An aspartate on a helix near the end of the target's chain stood out at this site, lying against the binder's framework rather than its loops. The target was a thioesterase from Minwuia, possibly a single domain of it, and the binder was a 121-residue nanobody.

Target sequence: MVRAEQCDHFGHMNVQFYDAALSDAFLHMLSLIGLGPAVVKQRRLGLAAVSMELKFRRELRPGDLYMVETGFLEVTERQVHTAHRMTRLTDGVLALNAHSLGFPFDLEARKRTIMPDDILAAARTFVAPKEAFGL

Starting nanobody: QVQLVESGGGLVQAGGSLRLSCAASGFTYSIFVMHWYRQAPGKEREWVAAIGDIGDNTHYADSVKGRFTISRDNAKNTVYLQMNSLKPEDTAVYYCNVIALDEYGEPDQYWGQGTQVTVSA

Here is the predicted structure of the unmutated complex.
Amino acid sequence: MVRAEQCDHFGHMNVQFYDAALSDAFLHMLSLIGLGPAVVKQRRLGLAAVSMELKFRRELRPGDLYMVETGFLEVTERQVHTAHRMTRLTDGVLALNAHSLGFPFDLEARKRTIMPDDILAAARTFVAPKEAFGL
Amino acid sequence: QVQLVESGGGLVQAGGSLRLSCAASGFTYSIFVMHWYRQAPGKEREWVAAIGDIGDNTHYADSVKGRFTISRDNAKNTVYLQMNSLKPEDTAVYYCNVIALDEYGEPDQYWGQGTQVTVSA
């Protein structure tokens, strides 16, 4: 649900709160593939972003309910291509879609690394065609 | 509260078969990855297989590919590991793992207690 504190002085959801919503969805996706906060700390493994492209389609206003769908367009042992779709729930309209490139990152050595097999296998279960994200 | 109970372990001769089960209770979300891991004495826990919740989207470690089959029965909230052509190297405690949303909608990991598999030469 869009909250008033997430809106600019014109009553529309501002860009920084779209980014926050996508970041929350991405963190949930990380947890679902086995990279939750506790595991990131324990395994010292993260996914670092290289680039992100966002396309704003419709504005969201206070009281609007929304859903973010997150998945992968492609996953390899060296790279992930993440996608997001934000939908306004009242009428099903596409509010935003986005995609990003990232890579597994060793937080201790502070360099790129190879995706562990268990994380890679879990991520592969969330791969979908670009049309699933309105891309 | 999600609980995972493994069963089906035991002693078997090399070349034999076992079927492991992991029964989940309190498991309410269909968008979960279910895993099997194993840990031999003195070794680190090793990933074995994964299955997604949407279908037969299965993945295996190279060491078990072609011999082990992961499956799930959503009506029973149960995941299975069919282990064929067992080798002494497969001797380990086998654990199931589920990532599921907790009561607050936050993802968390859940582990079973493990079941012993011993493969004699």

All structures here were modeled, so every effect on binding is a prediction and not a measurement. Numbering runs sequentially along each chain, without an antibody scheme.

That aspartate, Asp118, hydrogen-bonded to the binder's Tyr37 and lay against its His35 and Trp47. The binder's CDR1 and CDR2 loops met the same helix from Ala121 to Phe126, while CDR3 reached a second helix bearing the target's His28, Ser31 and Leu32.

## Trial 1

The first changes were Val33→Ile/Gly105→Pro. In CDR1, Val33 had rested on the target's Ala122 and Phe126; in CDR3, Gly105 had grazed the target's His28. After these changes, the binder was predicted to hold on far more loosely than the starting design. No reliable pose emerged. Isoleucine may have crowded the helix, or proline may have restricted the loop.

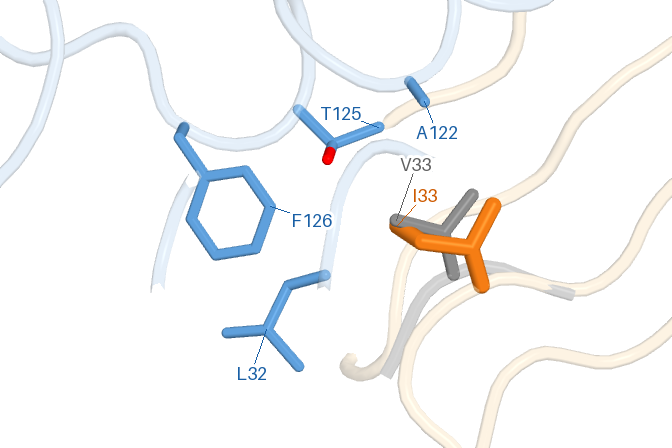
Val33→Ile near the target's Ala122 and Phe126, with the old side chain gray, the new one orange and target residues blue. The close-ups each come from a single predicted structure, whose polar contacts are dashed; the text counts only contacts that most of the models share.

## Trial 2

Next came Phe32→Arg/Asn57→Ser. Phe32 in CDR1 had no steady contact, and Asn57 in CDR2 lay against the target's Thr125. Swapping these in gave a stronger predicted binder, and both were carried forward. Arg32 reached the target's Phe126 and Ser57 stayed on Thr125, although the binder's Glu106 lost its hydrogen bond to His28. Arginine's long side chain can lie along an aromatic ring, but either change could have supplied the gain.

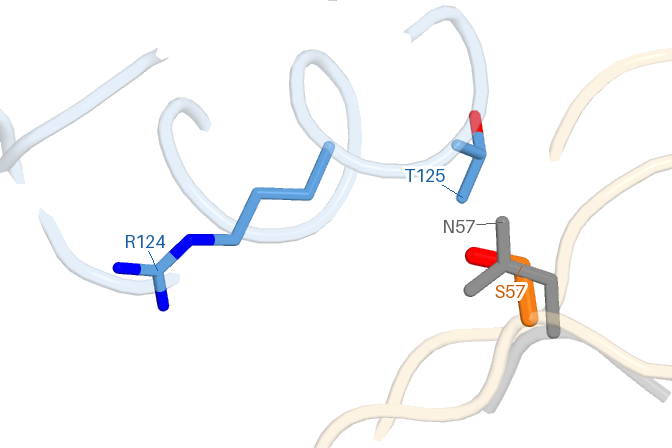
Asn57→Ser beside the target's Arg124 and Thr125.

## Trial 3

His59→Arg/Leu101→Lys altered a CDR2 contact with the target's Ala121 and Arg124 and a CDR3 contact with its His28. If the binder took these on, its engagement was expected to be severely impaired. The complex could not be modeled with confidence. Arg59 may have been repelled by the target's Arg124, or lysine may have poorly replaced a hydrophobic contact.

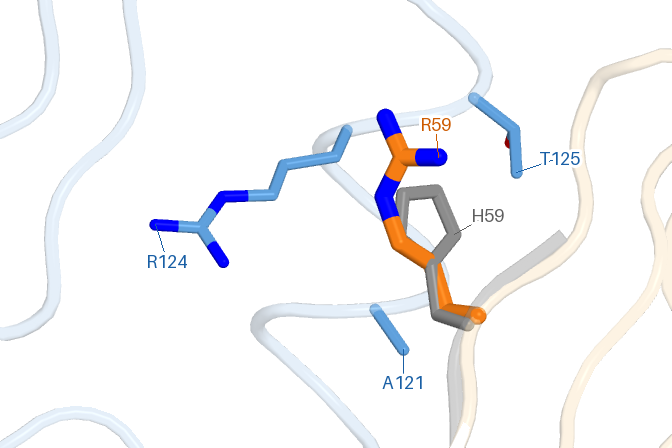
His59→Arg near the target's Ala121 and Arg124.

## Trial 4

Ile99→Leu/Gln109→Tyr both fell in CDR3, where Ile99 sat on the target's Leu32 and Gln109 brushed its Val39. Grafting them onto the best design so far greatly loosened its predicted grip. With no dependable pose, shifted branching at 99 and added bulk at 109 were both possible causes.

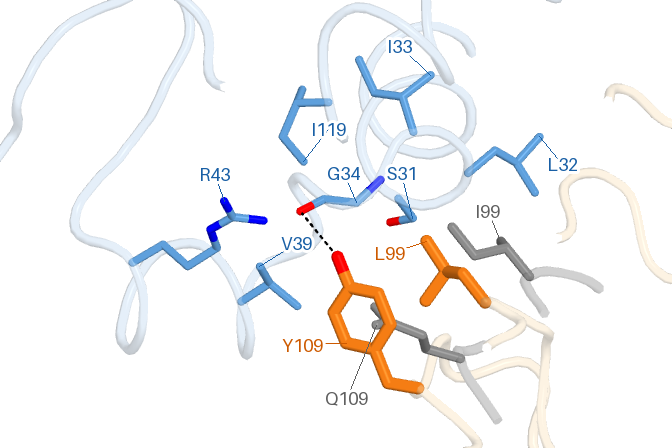
Ile99→Leu/Gln109→Tyr near the target's Leu32, Gly34 and Val39.

## Trial 5

Ile54→Arg/Ile99→Asn replaced a CDR2 residue without steady contact and the CDR3 residue on the target's Leu32. This variant gained predicted affinity and became the best design so far. Asn99 touched the target's Leu32 and Gly34, and the binder's Gln109 settled against Val39. A compact amide may suit the exposed backbone around a glycine, though Arg54, still without steady contact, could have helped indirectly.

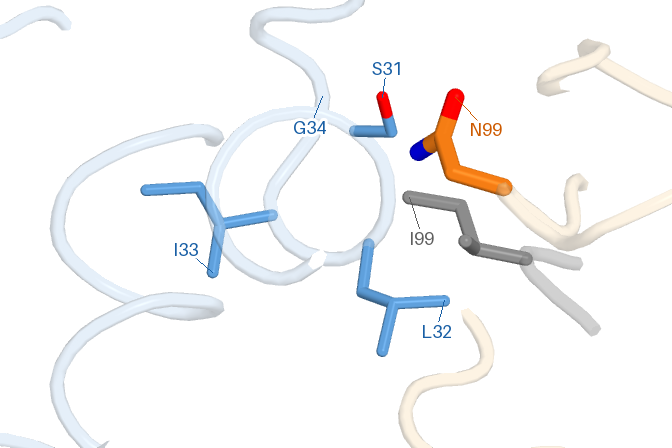
Ile99→Asn beside the target's Leu32 and Gly34.

## Trial 6

Arg32→Leu/Ser57→Asn changed the residues touching the target's Phe126 and Thr125, respectively. Relative to the best design so far, they weakened the computed association. Yet the new leucine touched the target's Leu32 as well as Phe126, and Asn57 hydrogen-bonded to the Thr125 backbone. These added contacts did not explain the loss.

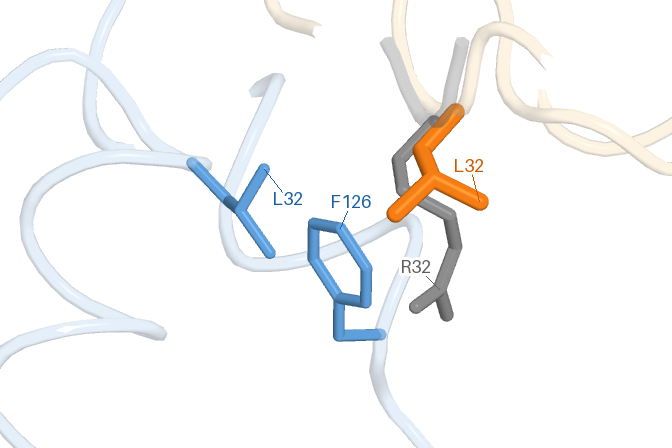
Arg32→Leu beside the target's Leu32 and Phe126.

## Trial 7

Ser57→Tyr/Asn99→Met enlarged the side chains on the target's Thr125 and on its Leu32 and Gly34. After these changes, the modeled binder held on much more loosely. Tyr57 spread onto Arg124, and the binder's Arg32 hydrogen-bonded to the Thr125 backbone. However, Met99 missed Gly34 and the binder's Gln109 left Val39, suggesting that CDR3 had been unseated.

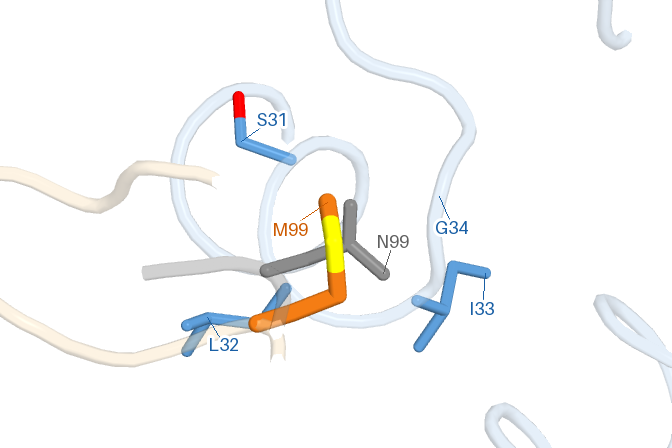
Asn99→Met near the target's Leu32 and Gly34.

## Trial 8

In Ser57→Tyr/Leu101→Ile, the outgoing serine had touched the target's Thr125 and the leucine its His28. Swapping these in left a weaker predicted binder. Tyr57 stayed on Thr125, which also gained contacts from the binder's Arg32 and Val33, but Ile101 only skimmed the target's His28, Ser31 and Leu32. Branching nearer the backbone may have cost it leucine's reach.

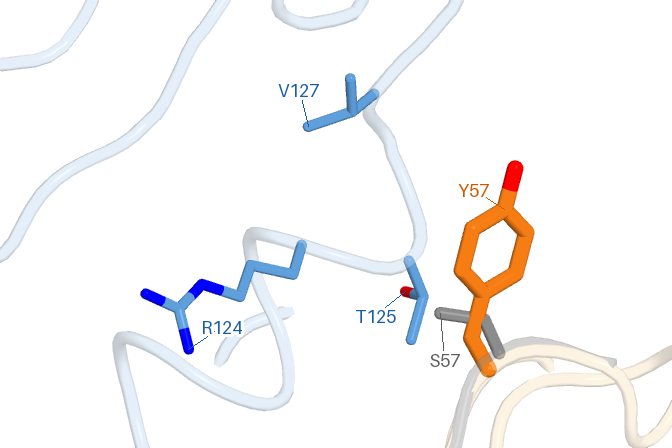
Ser57→Tyr beside the target's Arg124 and Thr125.

## Trial 9

Ser57→Ile/Asn99→Tyr revisited the contacts with the target's Thr125 and with its Leu32 and Gly34. If the binder adopted them, its engagement was predicted to suffer. Both new residues kept those partners, but the binder's Gln109 again lost Val39. Touching Gly34 was apparently not enough, and the larger ring may have displaced nearby CDR3 residues.

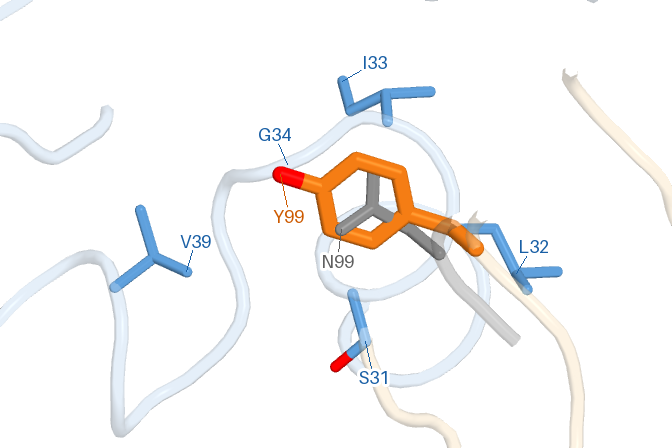
Asn99→Tyr near the target's Leu32, Gly34 and Val39.

## Trial 10

Arg32→Glu/Ser57→Tyr reversed the charge beside the target's Phe126 and put a ring where serine had met its Thr125. Grafting them on sharply loosened the predicted grip. No trustworthy pose remained. Earlier Tyr57 variants had retained one, which cast suspicion on glutamate, a poor partner for an aromatic face.

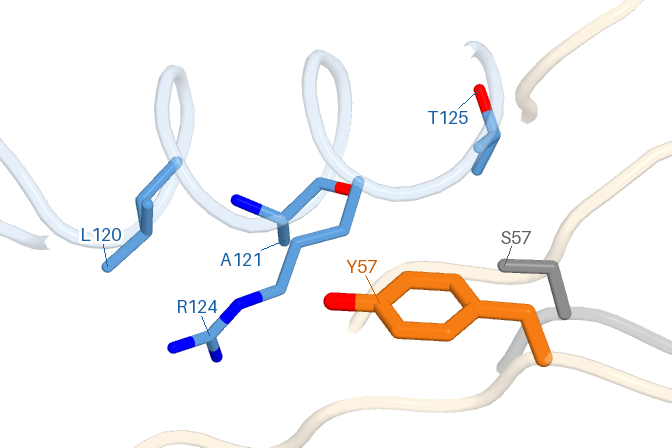
Ser57→Tyr near the target's Ala121, Arg124 and Thr125.

## Trial 11

Arg32→Ala/Thr58→Ala trimmed the residue on the target's Phe126 and a CDR2 residue lacking steady contact. The variant roughly kept the predicted affinity of the best design so far and was not adopted. Ala32 only grazed the target's Leu32 and Phe126, and Ala58 found no steady partner. Arginine's contact therefore seemed dispensable, unless Ala58 compensated.

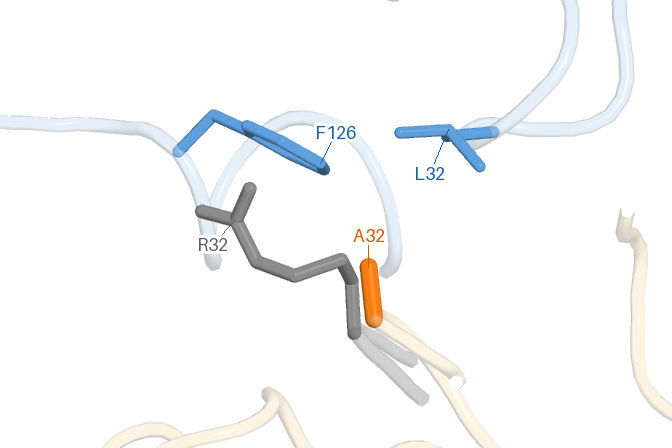
Arg32→Ala near the target's Leu32 and Phe126.

## Trial 12

Gly52→Ser/Gln109→Ile changed a CDR2 glycine that brushed the target's Thr125 and the glutamine resting on its Val39. Relative to the best design so far, the modeled association weakened. The binder's Ser52 and Val33 now met Thr125, but Ile109 scarcely reached Val39. Glutamine's length may have mattered more than a hydrophobic match.

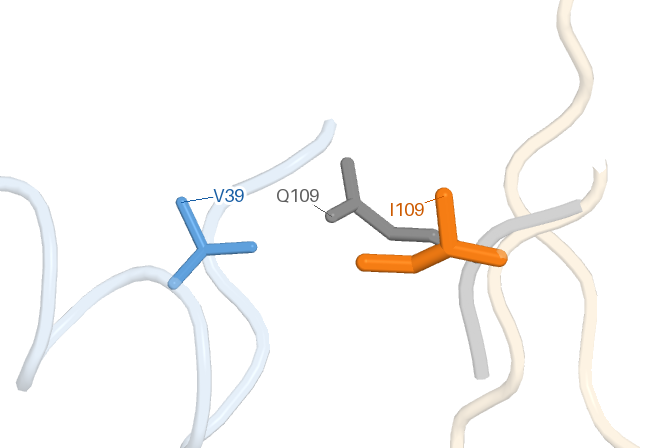
Gln109→Ile near the target's Val39.

## Trial 13

Before Arg32→Thr/Ile51→Phe, the arginine lay on the target's Phe126 and the CDR2 isoleucine skimmed its Thr125. Afterward, the binder was expected to hold on far more loosely. Neither new residue made steady contact. Since alanine at 32 had been tolerated, losing Phe126 seemed an insufficient cause; Phe51 may have distorted CDR2.

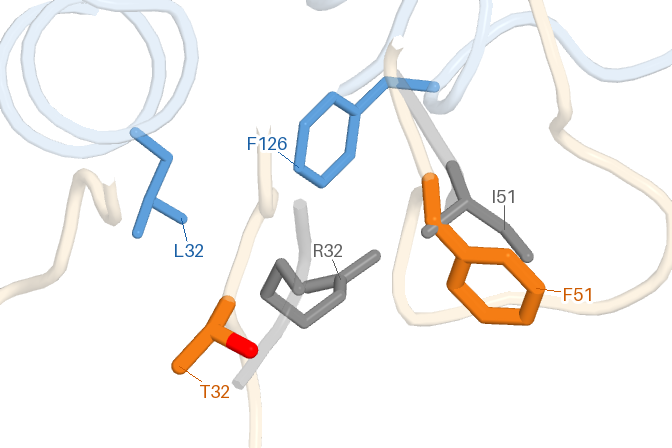
Arg32→Thr/Ile51→Phe near the target's Leu32 and Phe126.

## Trial 14

Arg32→Ile/Asn99→Glu replaced the residues on the target's Phe126 and on its Leu32 and Gly34. Swapping them in produced a much weaker predicted binder. Ile32 touched the target's Leu32 and Phe126, but Glu99 lost Gly34 and the binder's Gln109 lost Val39. Placing a charge against leucine was plausibly costly.

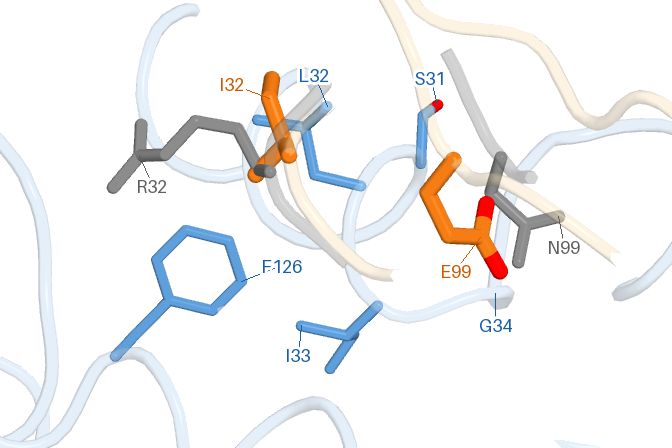
Arg32→Ile/Asn99→Glu near the target's Leu32, Gly34 and Phe126.

## Trial 15

Val33→Ile/Gln109→Leu altered the contacts with the target's Ala122 and Phe126 and with its Val39. If the binder took these on, its computed engagement was badly impaired. Ile33 kept valine's partners, Leu109 hardly met Val39, and the binder's Asn99 traded Gly34 for a hydrogen bond to the target's Leu32 backbone. Crowding at 33 or a shifted CDR3 could have been responsible.

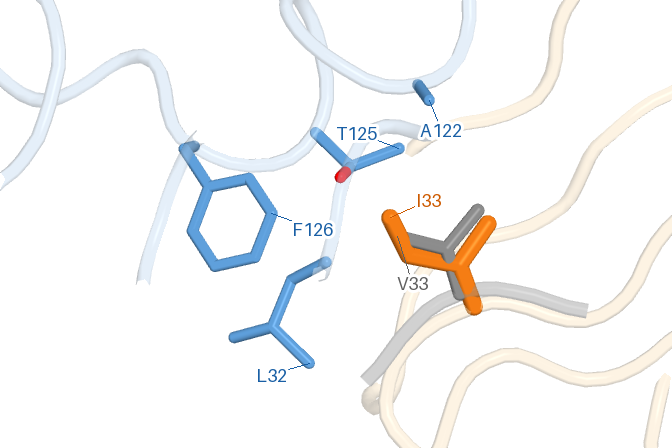
Val33→Ile beside the target's Ala122 and Phe126.

## Trial 16

Val33→Tyr/Pro107→Ile changed the valine on the target's Ala122 and Phe126 and the CDR3 proline on its Ser31 and Pro37. Grafting them on greatly loosened the predicted grip. The pose became uncertain. Tyrosine may have overfilled valine's space, and removing proline may have let the loop lose its shape.

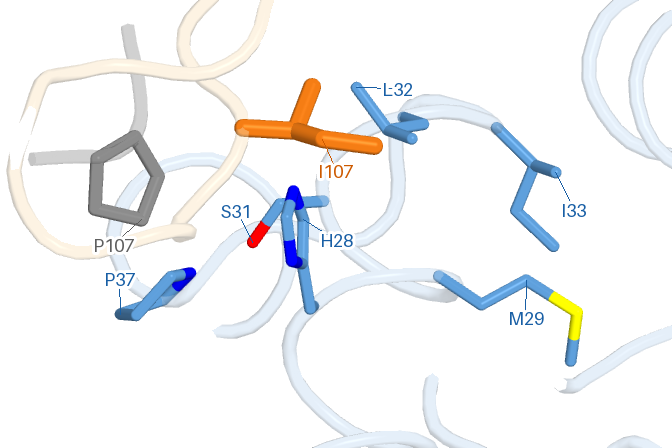
Pro107→Ile near the target's Ser31 and Pro37, with the variant laid onto the earlier design's pose.

## Trial 17

Ser30→Arg/Ala100→Gln replaced a CDR1 serine without steady contact and a CDR3 alanine that grazed the target's Leu32. The variant gained predicted affinity, and both changes were kept. Arg30 found no steady partner and Gln100 still only grazed that leucine, so the contacts left the gain unexplained.

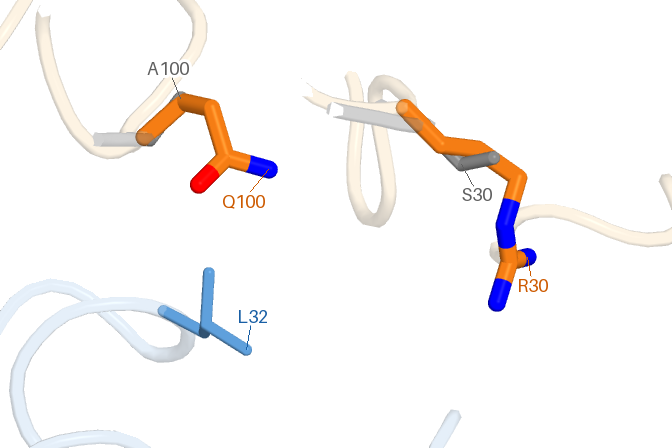
Ser30→Arg/Ala100→Gln, with the target's Leu32 drawn.

## Trial 18

Asp53→Glu/Glu106→Asp exchanged acidic residues in CDR2 and CDR3, neither then in steady contact. Relative to the best design so far, the predicted association was essentially unaltered, and the changes were not kept. Neither newcomer engaged the target steadily, so preserving charge while changing length probably mattered little.

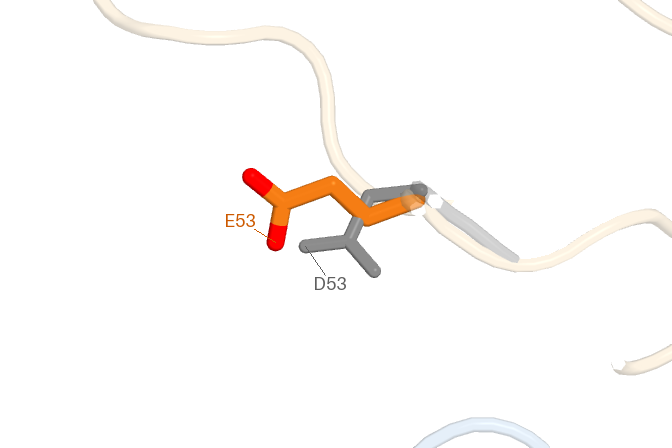
Asp53→Glu, with no target residue close enough to be drawn.

## The final design and the target's preferences

The best design came from trial 17 and carried Ser30→Arg/Phe32→Arg/Ile54→Arg/Asn57→Ser/Ile99→Asn/Ala100→Gln. It had a confidently modeled interface and was predicted to bind far better than the start.

Final nanobody: QVQLVESGGGLVQAGGSLRLSCAASGFTYRIRVMHWYRQAPGKEREWVAAIGDRGDSTHYADSVKGRFTISRDNAKNTVYLQMNSLKPEDTAVYYCNVNQLDEYGEPDQYWGQGTQVTVSA

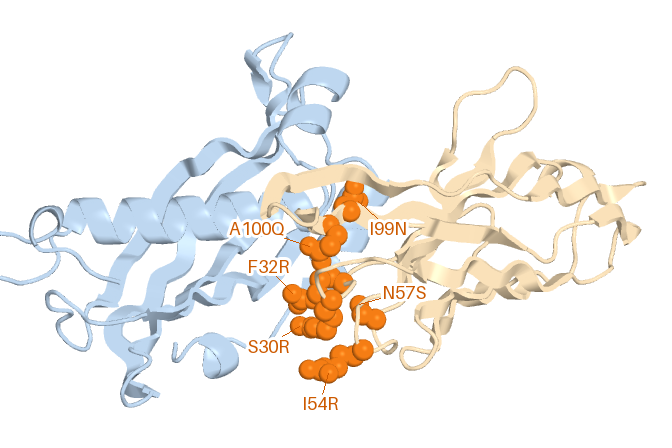
The whole final complex, with the target pale blue, the binder pale orange and side chains that differ from the start as orange spheres.

Along the target's late helix, the predictions favored a compact valine at binder position 33 against Ala122 and Phe126, a small serine at 57 against Thr125, and histidine at 59 against Ala121 and Arg124. The binder's aromatic Tyr37 and Trp47 covered Asp118 but were never varied. Arginine at 32 finally touched the target's Leu32 and Phe126, though alanine appeared tolerable.

In CDR3, the predictions favored a short, neutral amide at 99 beside the target's Gly34, leucine at 101 on His28, proline at 107 on Ser31 and Pro37, and a long polar glutamine at 109 on Val39. They disfavored larger residues at 33, 57 and 99, and hydrophobic replacements at 109. Because changes always came in pairs, each preference remained an inference, and extra contacts alone were no guide to stronger predicted binding.